Side-chain edits in a minibinder against a Crocosphaera Ca-binding protein

Target, a Ca-binding protein from Crocosphaera: MVGDFNGDGRDDIIGFGFNDVQISFSNADGTFSEAQVADIGAEGSSNFTVNSGGWTSQDQYPRAVADIDGDGRDDIIGFGQDSIFYALSEGDGSFTESEILNLEGASNFTIGAGGWTRQGQFPRFLDDINGDDKADIVGFGSESVFAALA

Starting binder, 64 residues: MRERTYDLNANFDEIFSNPEDQRLMYSYAEKIKVMMKNDEKLSDKEKDELLETVKELIRIYLRR

The two are predicted to dock like this:
Amino acid sequence: MVGDFNGDGRDDIIGFGFNDVQISFSNADGTFSEAQVADIGAEGSSNFTVNSGGWTSQDQYPRAVADIDGDGRDDIIGFGQDSIFYALSEGDGSFTESEILNLEGASNFTIGAGGWTRQGQFPRFLDDINGDDKADIVGFGSESVFAALA
Amino acid sequence: MRERTYDLNANFDEIFSNPEDQRLMYSYAEKIKVMMKNDEKLSDKEKDELLETVKELIRIYLRR
């Protein structure tokens, strides 16, 4: 998965392992730094991995990267069982404590709230739809489109 | 954030006054519904096309 986590305008590499998240930063010469473990906030919150929150697959519990607070750095977003979780990039390979995204709507883009069971069949995307430089959430049902605009 | 729902079966003649926007909305809504009727997983190319189509549909709503 790729995104700009230090805000330098180059996409970096992020990997979601069984126990930790790892980041390799892109250098100006086209090389990547050695992978480092991302420090994601306090214990007891999800760190978007199999063994810390049950993030077992991208199809069931998709993780995405996008700039959700508009600061020019990509952040981590995860669509969990009943809630959307996010962690904001701090620019150095660390992230804020994982928090629940406050969403006012019936779908909530999750399995428990709207039946979002499979990313391959009912995809969810993050992109800036309304032009405010913050990622928005778009989800697809069979007869409707659902959007949460920042 | 506030969630919005865009009904792909709506009567766009009642929602939009511009005839070109009405035509585009019917075209985009049908394209999305056809793509979403597939019981199989969408390819990466199909997901990209779906995302671009819905971005245009939402932009028409925002400019009405």
């Amino acid at each position: 998965m790729v995104g700009d986590f230090n805000g330098d305008g180059r996409d970096d590499i992020i990997g979601f392992g069984f126990n930790d998240v790892q980041i390799s930063f892109s250098n100006a010469d086209g090389t990547f730094s050695e992978a480092q473990v991302a420090d994601i906030g306090a214990e007891g919150s999800s760190n978007f991995t199999v063994n810390s929150g049950g993030w077992t697959s991208q199809d069931q519990y998709p993780r995405a990267v996008a700039d959700i607070d508009g600061d020019g750095r990509d952040d981590i977003i995860g669509f969990g069982q009943d809630s959307i979780f996010y962690a904001l990039s701090e620019g150095d390979g660390s992230f804020t404590e994982s928090e629940i995204l406050n969403l006012e709507g019936a779908s909530n883009f999750t399995i428990g709230a709207g039946g979002w069971t499979r990313q391959g069949q009912f995809p969810r995307f993050l992109d800036d739809i309304n032009g405010d430089d913050k990622a928005d959430i778009v989800g697809f049902g069979s007869e409707s489109v659902f959007a949460a605009l920042a | 954030m506030r969630e919005r729902t865009y009904d792909l079966n709506a009567n766009f003649d009642e929602i939009f006054s511009n005839p070109e926007d009405q035509r585009l909305m019917y075209s985009y809504a049908e394209k999305i519904k056809v793509m979403m009727k597939n019981d199989e997983k969408l390819s990466d190319k199909e997901k990209d096309e779906l995302l671009e189509t819905v971005k245009e549909l939402i932009r028409i709503y925002l400019r009405r």

The site had two parts. The binder's N-terminal strand paired with the target strand carrying V145 and A147 and ran past the target loop around E104. The binder's two helices and their connecting loop covered a largely hydrophobic surface that included target P123, F125, I129 and F140. All structures and binding effects described here were computed, and none was measured.

Each trial was built on and compared with the best design so far, called the parent. Edits always refer to the binder.

Trial 1. E3R, in the strand, was expected to leave binding about the same and was not kept. Binder E3 had hydrogen-bonded to target E104, S107 and N108 and rested against F109 and F146. With arginine the pose shifted: R3 kept the backbone bond to target E104, added bonds to the backbones of I68, N102 and A135, and lay against L101 and A148 through A150. Binder M1 moved toward target I68 and D69, so one arrangement seems to have been traded for another of similar worth.

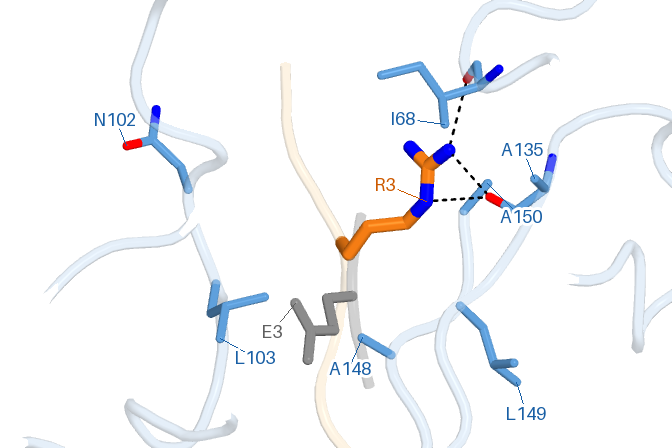
E3R with the old binder laid onto the new pose, showing the old side chain in gray, the new one in orange and target residues including I68, N102, A135 and L149 in blue. In every panel, a dashed line is a polar contact in that particular model; some don't hold up in repeat predictions, and the text doesn't count them.

Trial 2. D39Y, in the loop between the helices, was expected to help a great deal and became part of the parent. The aspartate had made no lasting contact with the target, whereas the tyrosine lay against target G120 and P123. Glycine and proline offer good resting surfaces for an aromatic ring, which probably explains much of the gain. Next door, binder E40 formed a salt bridge with target R118, although binder K47 lost touch with target F125.

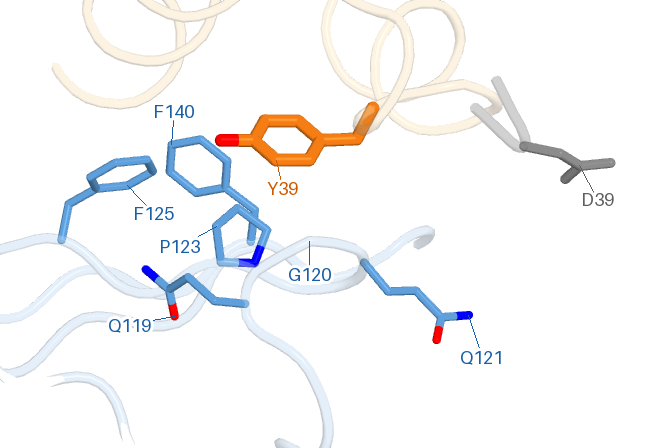
D39Y near target G120, P123 and F125, with the old binder laid onto the new pose.

Trial 3. The strand edit T5H was expected to make little difference, so threonine stayed. Both side chains touched target F146, and histidine also reached target S144 and hydrogen-bonded to it. Elsewhere, binder E3 regained a contact with target F146 while binder I32 lost one with V145. An added hydrogen bond often brings little, because both partners give up water to form it.

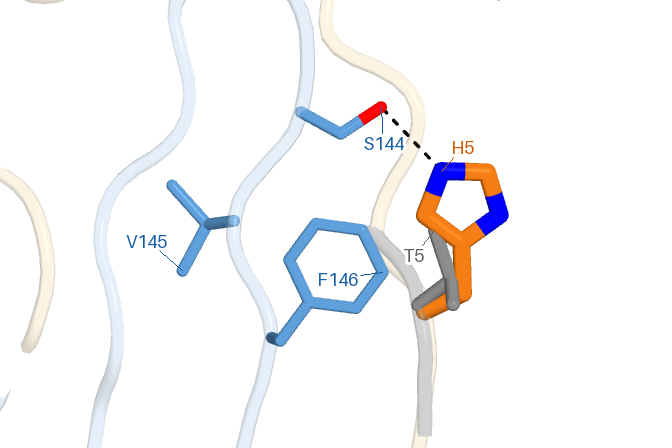
T5H beside target S144, V145 and F146.

Trial 4. L8K, in the loop after the strand, was expected to hurt badly and was dropped. Leucine had made a backbone hydrogen bond with target E143 and nestled against E143, S144 and V145. The lysine variant could not be placed reliably on the target, so there were no new contacts to compare. A plausible reading is that leucine anchored the end of the strand in a spot poorly suited to a charged side chain.

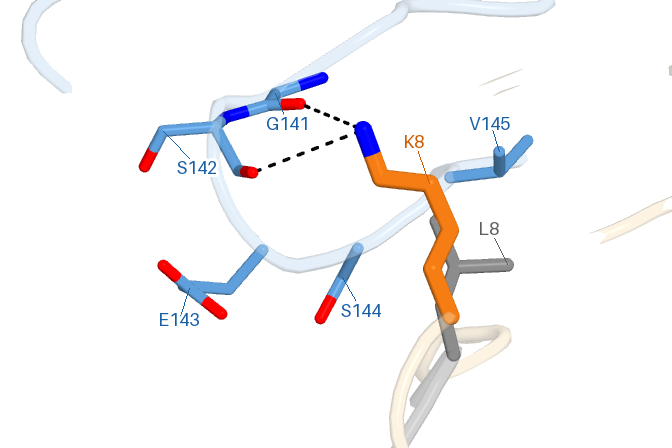
L8K with the target segment from G141 to V145.

Trial 5. In the second helix, L50F was expected to hurt considerably, and the parent kept its leucine. Either residue touched target F140, but with phenylalanine, binder Y39 lost target G120, binder I32 lost V145, and binder E3 lost a hydrogen bond to S107. The larger, stiffer ring may have nudged the rest of the interface out of place without finding a new partner.

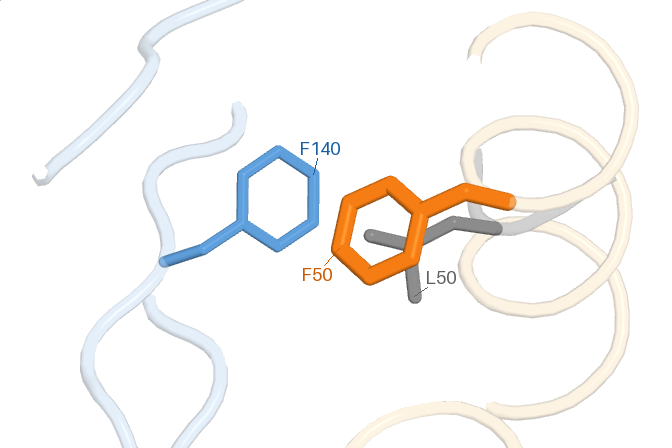
L50F next to target F140.

Trial 6. Y39F was expected to hurt and was not carried forward. Phenylalanine met target G120 and P123 just as tyrosine had. Binder I32 lost target V145, but that had also happened in trial 3 without a penalty. The result suggests that the hydroxyl contributed something, though the contacts did not show what.

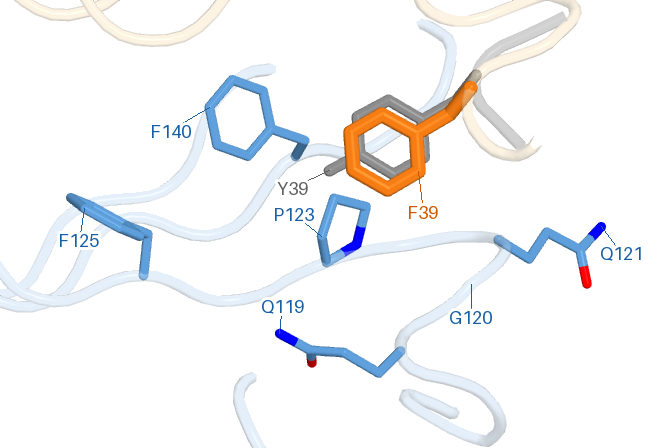
Y39F among target G120, Q121, P123 and F125.

Trial 7. At the same loop position, Y39L was expected to hurt severely, so tyrosine remained. Leucine still reached target P123 but no longer G120. Binder R59 also lost its hydrogen bond to the backbone of target I129, and binder I32 again parted from V145. Taken with the aspartate and phenylalanine variants, this suggests that hydrophobicity alone was not enough and that a flat ring spanning G120 and P123 mattered.

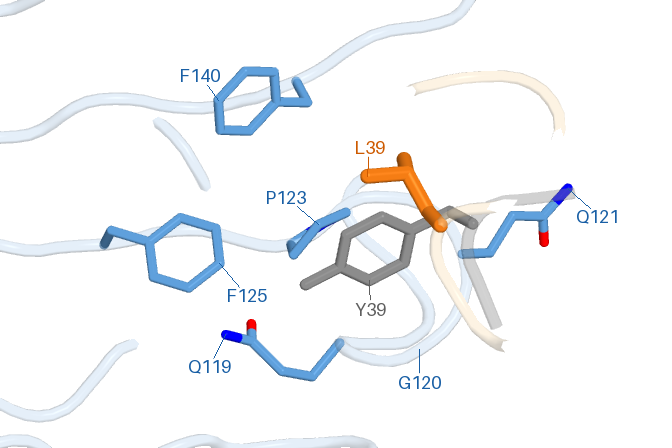
Y39L with target G120, P123 and F140.

Trial 8. R4Y, in the strand, was expected to help and joined the parent. Arginine had contributed only a backbone hydrogen bond with target A147. Tyrosine preserved that bond and laid its ring against target L149, a hydrophobic contact that may account for the gain. Around it, binder R2 gained a backbone bond with target L149 and binder M1 reached L103 and D136, while binder E3 gave up hydrogen bonds to S107 and N108.

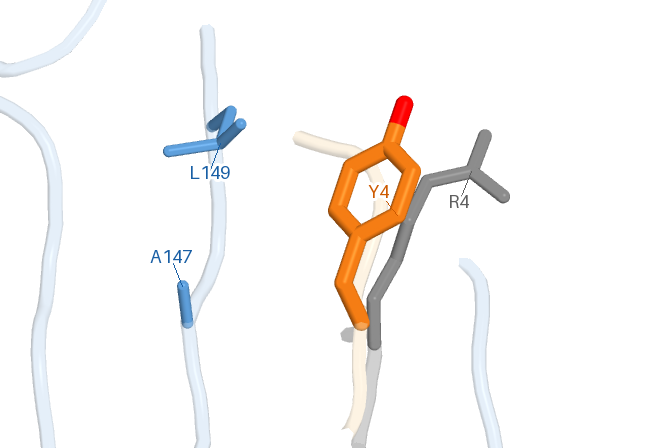
R4Y alongside target A147 and L149.

Trial 9. R2A was expected to neither help nor hurt, and arginine was retained. In the parent, this strand residue held target L149 through a backbone hydrogen bond, which alanine made as well. Binder E3 added a bond to the backbone of target G105 and binder K55 touched D127, without evident benefit. The long arginine side chain appeared dispensable here.

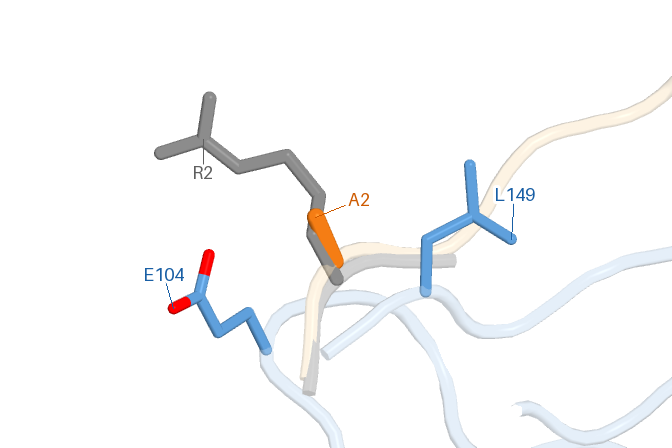
R2A near target E104 and L149.

Trial 10. R2Y was expected to hurt and was set aside. Tyrosine kept the backbone bond with target L149 and added a contact with E104, but binder M1 lost its backbone bond with target N102 and its contact with A150. Since alanine had been tolerated, the likelier cause was the ring disturbing M1, rather than the loss of arginine's charge.

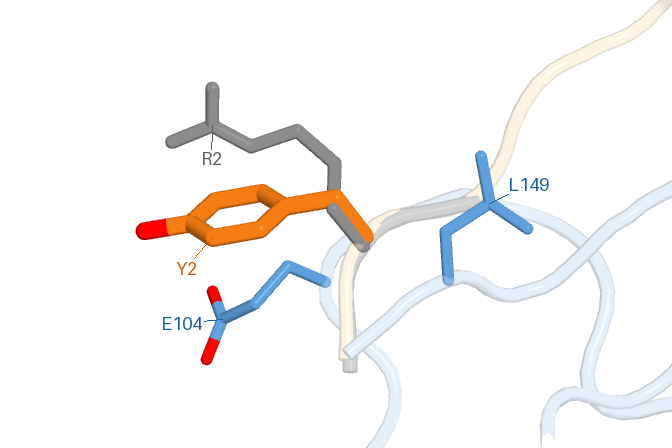
R2Y with target E104 and L149.

Trial 11. The strand edit E3Q was expected to help, and it was carried forward. Glutamate had lain along target L103, E104, G105 and S107, bonding to the backbones of E104 and S107. Glutamine stayed against L103 and hydrogen-bonded to target N108 and the backbones of E104 and A106. An amide can donate hydrogen bonds as well as accept them, which probably suited this loop. Removing a negative charge near target E104 may also have contributed.

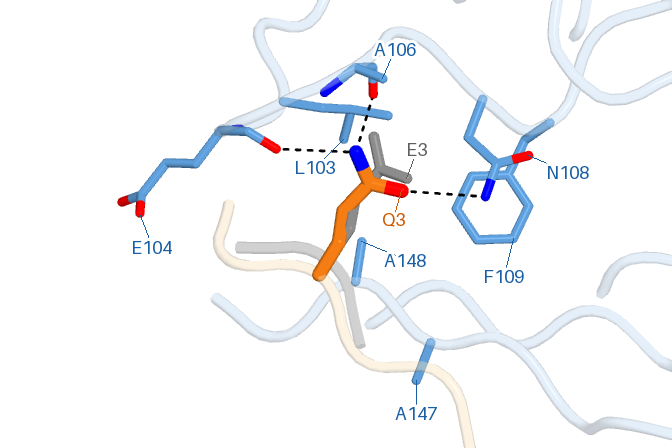
E3Q at the target loop containing L103, E104, A106 and N108.

Trial 12. M36V, in the first helix, was expected to hurt, leaving the parent unchanged. Methionine and valine both touched target F140, while elsewhere binder I58 lost its contact with target V145. The shorter, branched valine may have altered how the helices sat, but the contacts at position 36 did not explain the result.

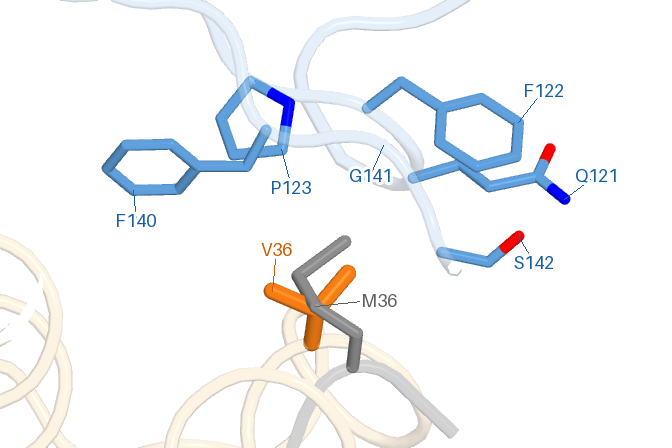
M36V near target F122, P123 and F140.

Trial 13. In the second helix, V54G was expected to help and entered the parent. Valine had rested on target F140 and V145, whereas glycine only grazed F140. Binder L51 lost F140 too, but the first helix gained ground: binder I32 reached target F140, and binder M36 reached P123 and G141. Glycine usually destabilizes a helix, so the likely explanation is that removing bulk let the neighboring helix settle more closely onto the target.

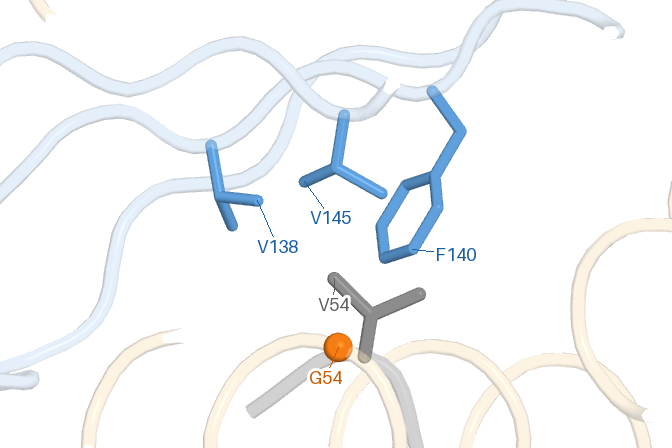
V54G facing target V138, F140 and V145.

Trial 14. M36V, now on the parent carrying G54, was expected to be roughly neutral and was not adopted. Methionine had touched target P123, F140 and G141. Valine touched F122 and F140, and binder Y39 gained target F125, which may have offset the losses. The contrast with trial 12 suggests that the cost of this edit depended on the residue at binder position 54.

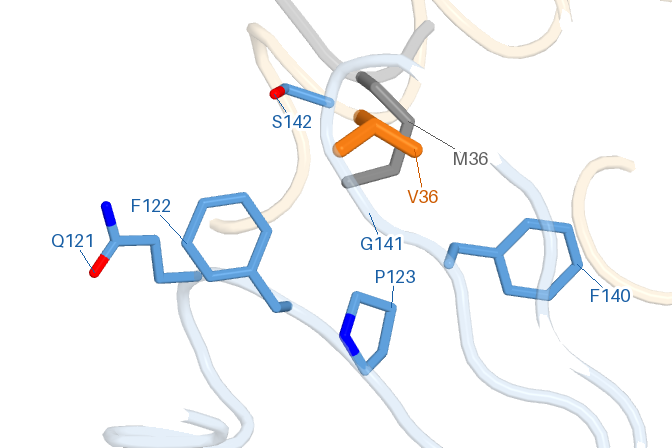
M36V with target F122, P123, F140 and G141.

Trial 15. Y4D was expected to hurt, so the strand kept its tyrosine. The ring contact with target L149 disappeared, and the pose shifted so that the residue's backbone bonded with L149 instead of A147. Binder M1 left target L103, E104 and D136 for I68, D69 and Y86. A short, charged side chain is a poor partner for leucine, and the ring may have helped hold this parent's strand in register.

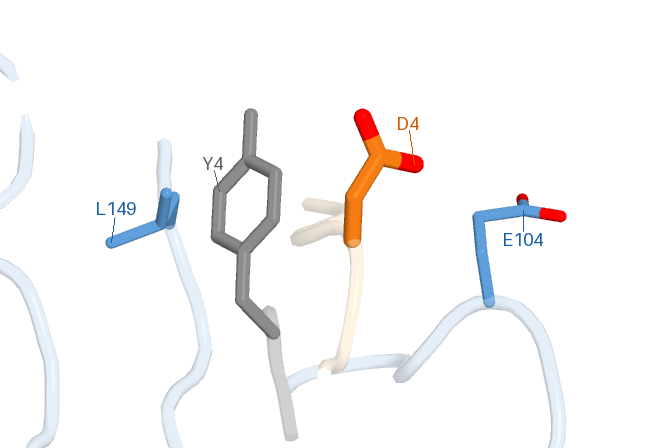
Y4D near target E104 and L149, with the old binder laid onto the new pose.

Trial 16. Also in the strand, Q3V was expected to hurt and was discarded. Valine touched target L103, S107 and F109 and made a backbone bond with E104, but it could not replace glutamine's hydrogen bonds to A106 and N108. Binder M1 also lost target D136 and I137, and binder I58 lost V138. This target loop seemed to favor a polar partner over a purely hydrophobic one.

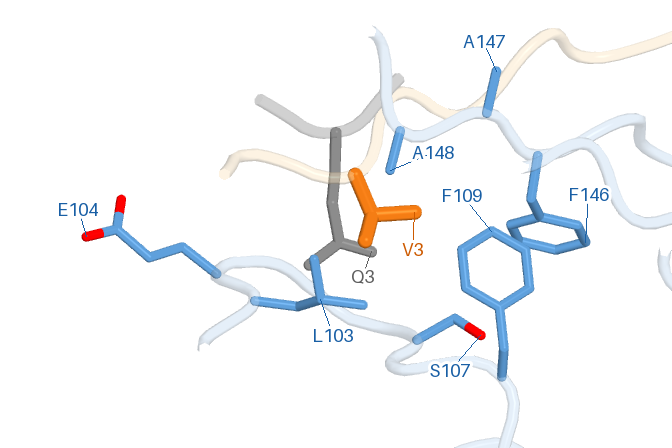
Q3V among target L103, E104, S107 and F109.

Trial 17. Y6I, in the strand, was expected to have no clear effect, and the parent stood. Isoleucine kept the backbone hydrogen bond with target V145 but lacked tyrosine's packing against it. In the helices, binder L57 and I58 gained target V145 and A147 respectively, while binder M36, K55 and R59 lost contacts with G141, I129 and D128. These changes apparently balanced, with the backbone pairing intact.

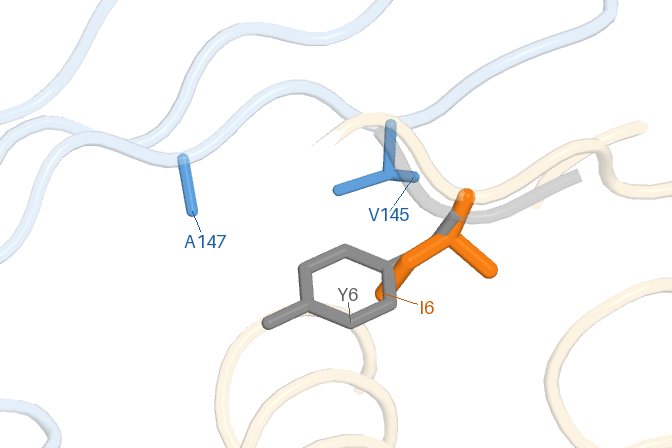
Y6I beside target V145 and A147.

The best design overall carried E3Q/R4Y/D39Y/V54G and was predicted to bind far better than the starting binder.

Its sequence: MRQYTYDLNANFDEIFSNPEDQRLMYSYAEKIKVMMKNYEKLSDKEKDELLETGKELIRIYLRR

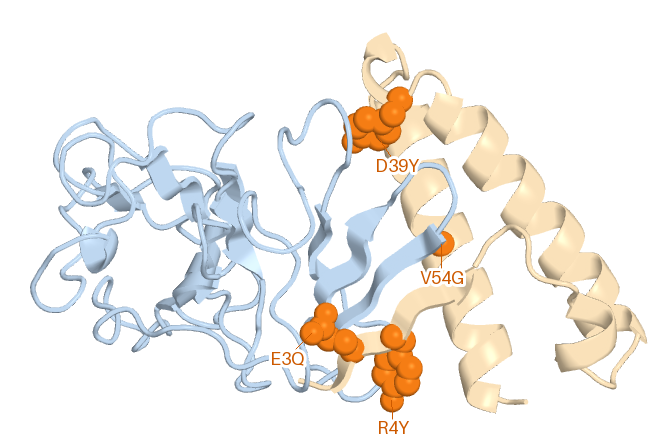
The whole final complex, with the target in pale blue, the binder in pale orange and the side chains that differ from the start as orange spheres.

For this target, the predictions favored a binder strand whose backbone paired with target E143, V145, A147 and L149, with binder M1 tucked among target L101, L103 and I137. Along that segment they favored glutamine at position 3 to hydrogen-bond with the target loop from E104 to N108, tyrosine at 4 to cover target L149, and leucine at 8 against target E143 through V145. Binder positions 2, 5 and 6 were more forgiving, accepting alanine, histidine and isoleucine respectively.

On the helical side, they favored an aromatic ring at binder position 39, tyrosine above phenylalanine, lying across target G120 and P123, with binder E40 paired to target R118. Around target F140, fit seemed to matter more than size: the preferred binder combination was I32, M36 and L50, with glycine leaving room at 54.

The predictions weighed most heavily against lysine at binder position 8, phenylalanine at 50, and leucine or aspartate at 39. They also disfavored tyrosine at 2, valine at 3, aspartate at 4, and valine at 36 when position 54 was valine too.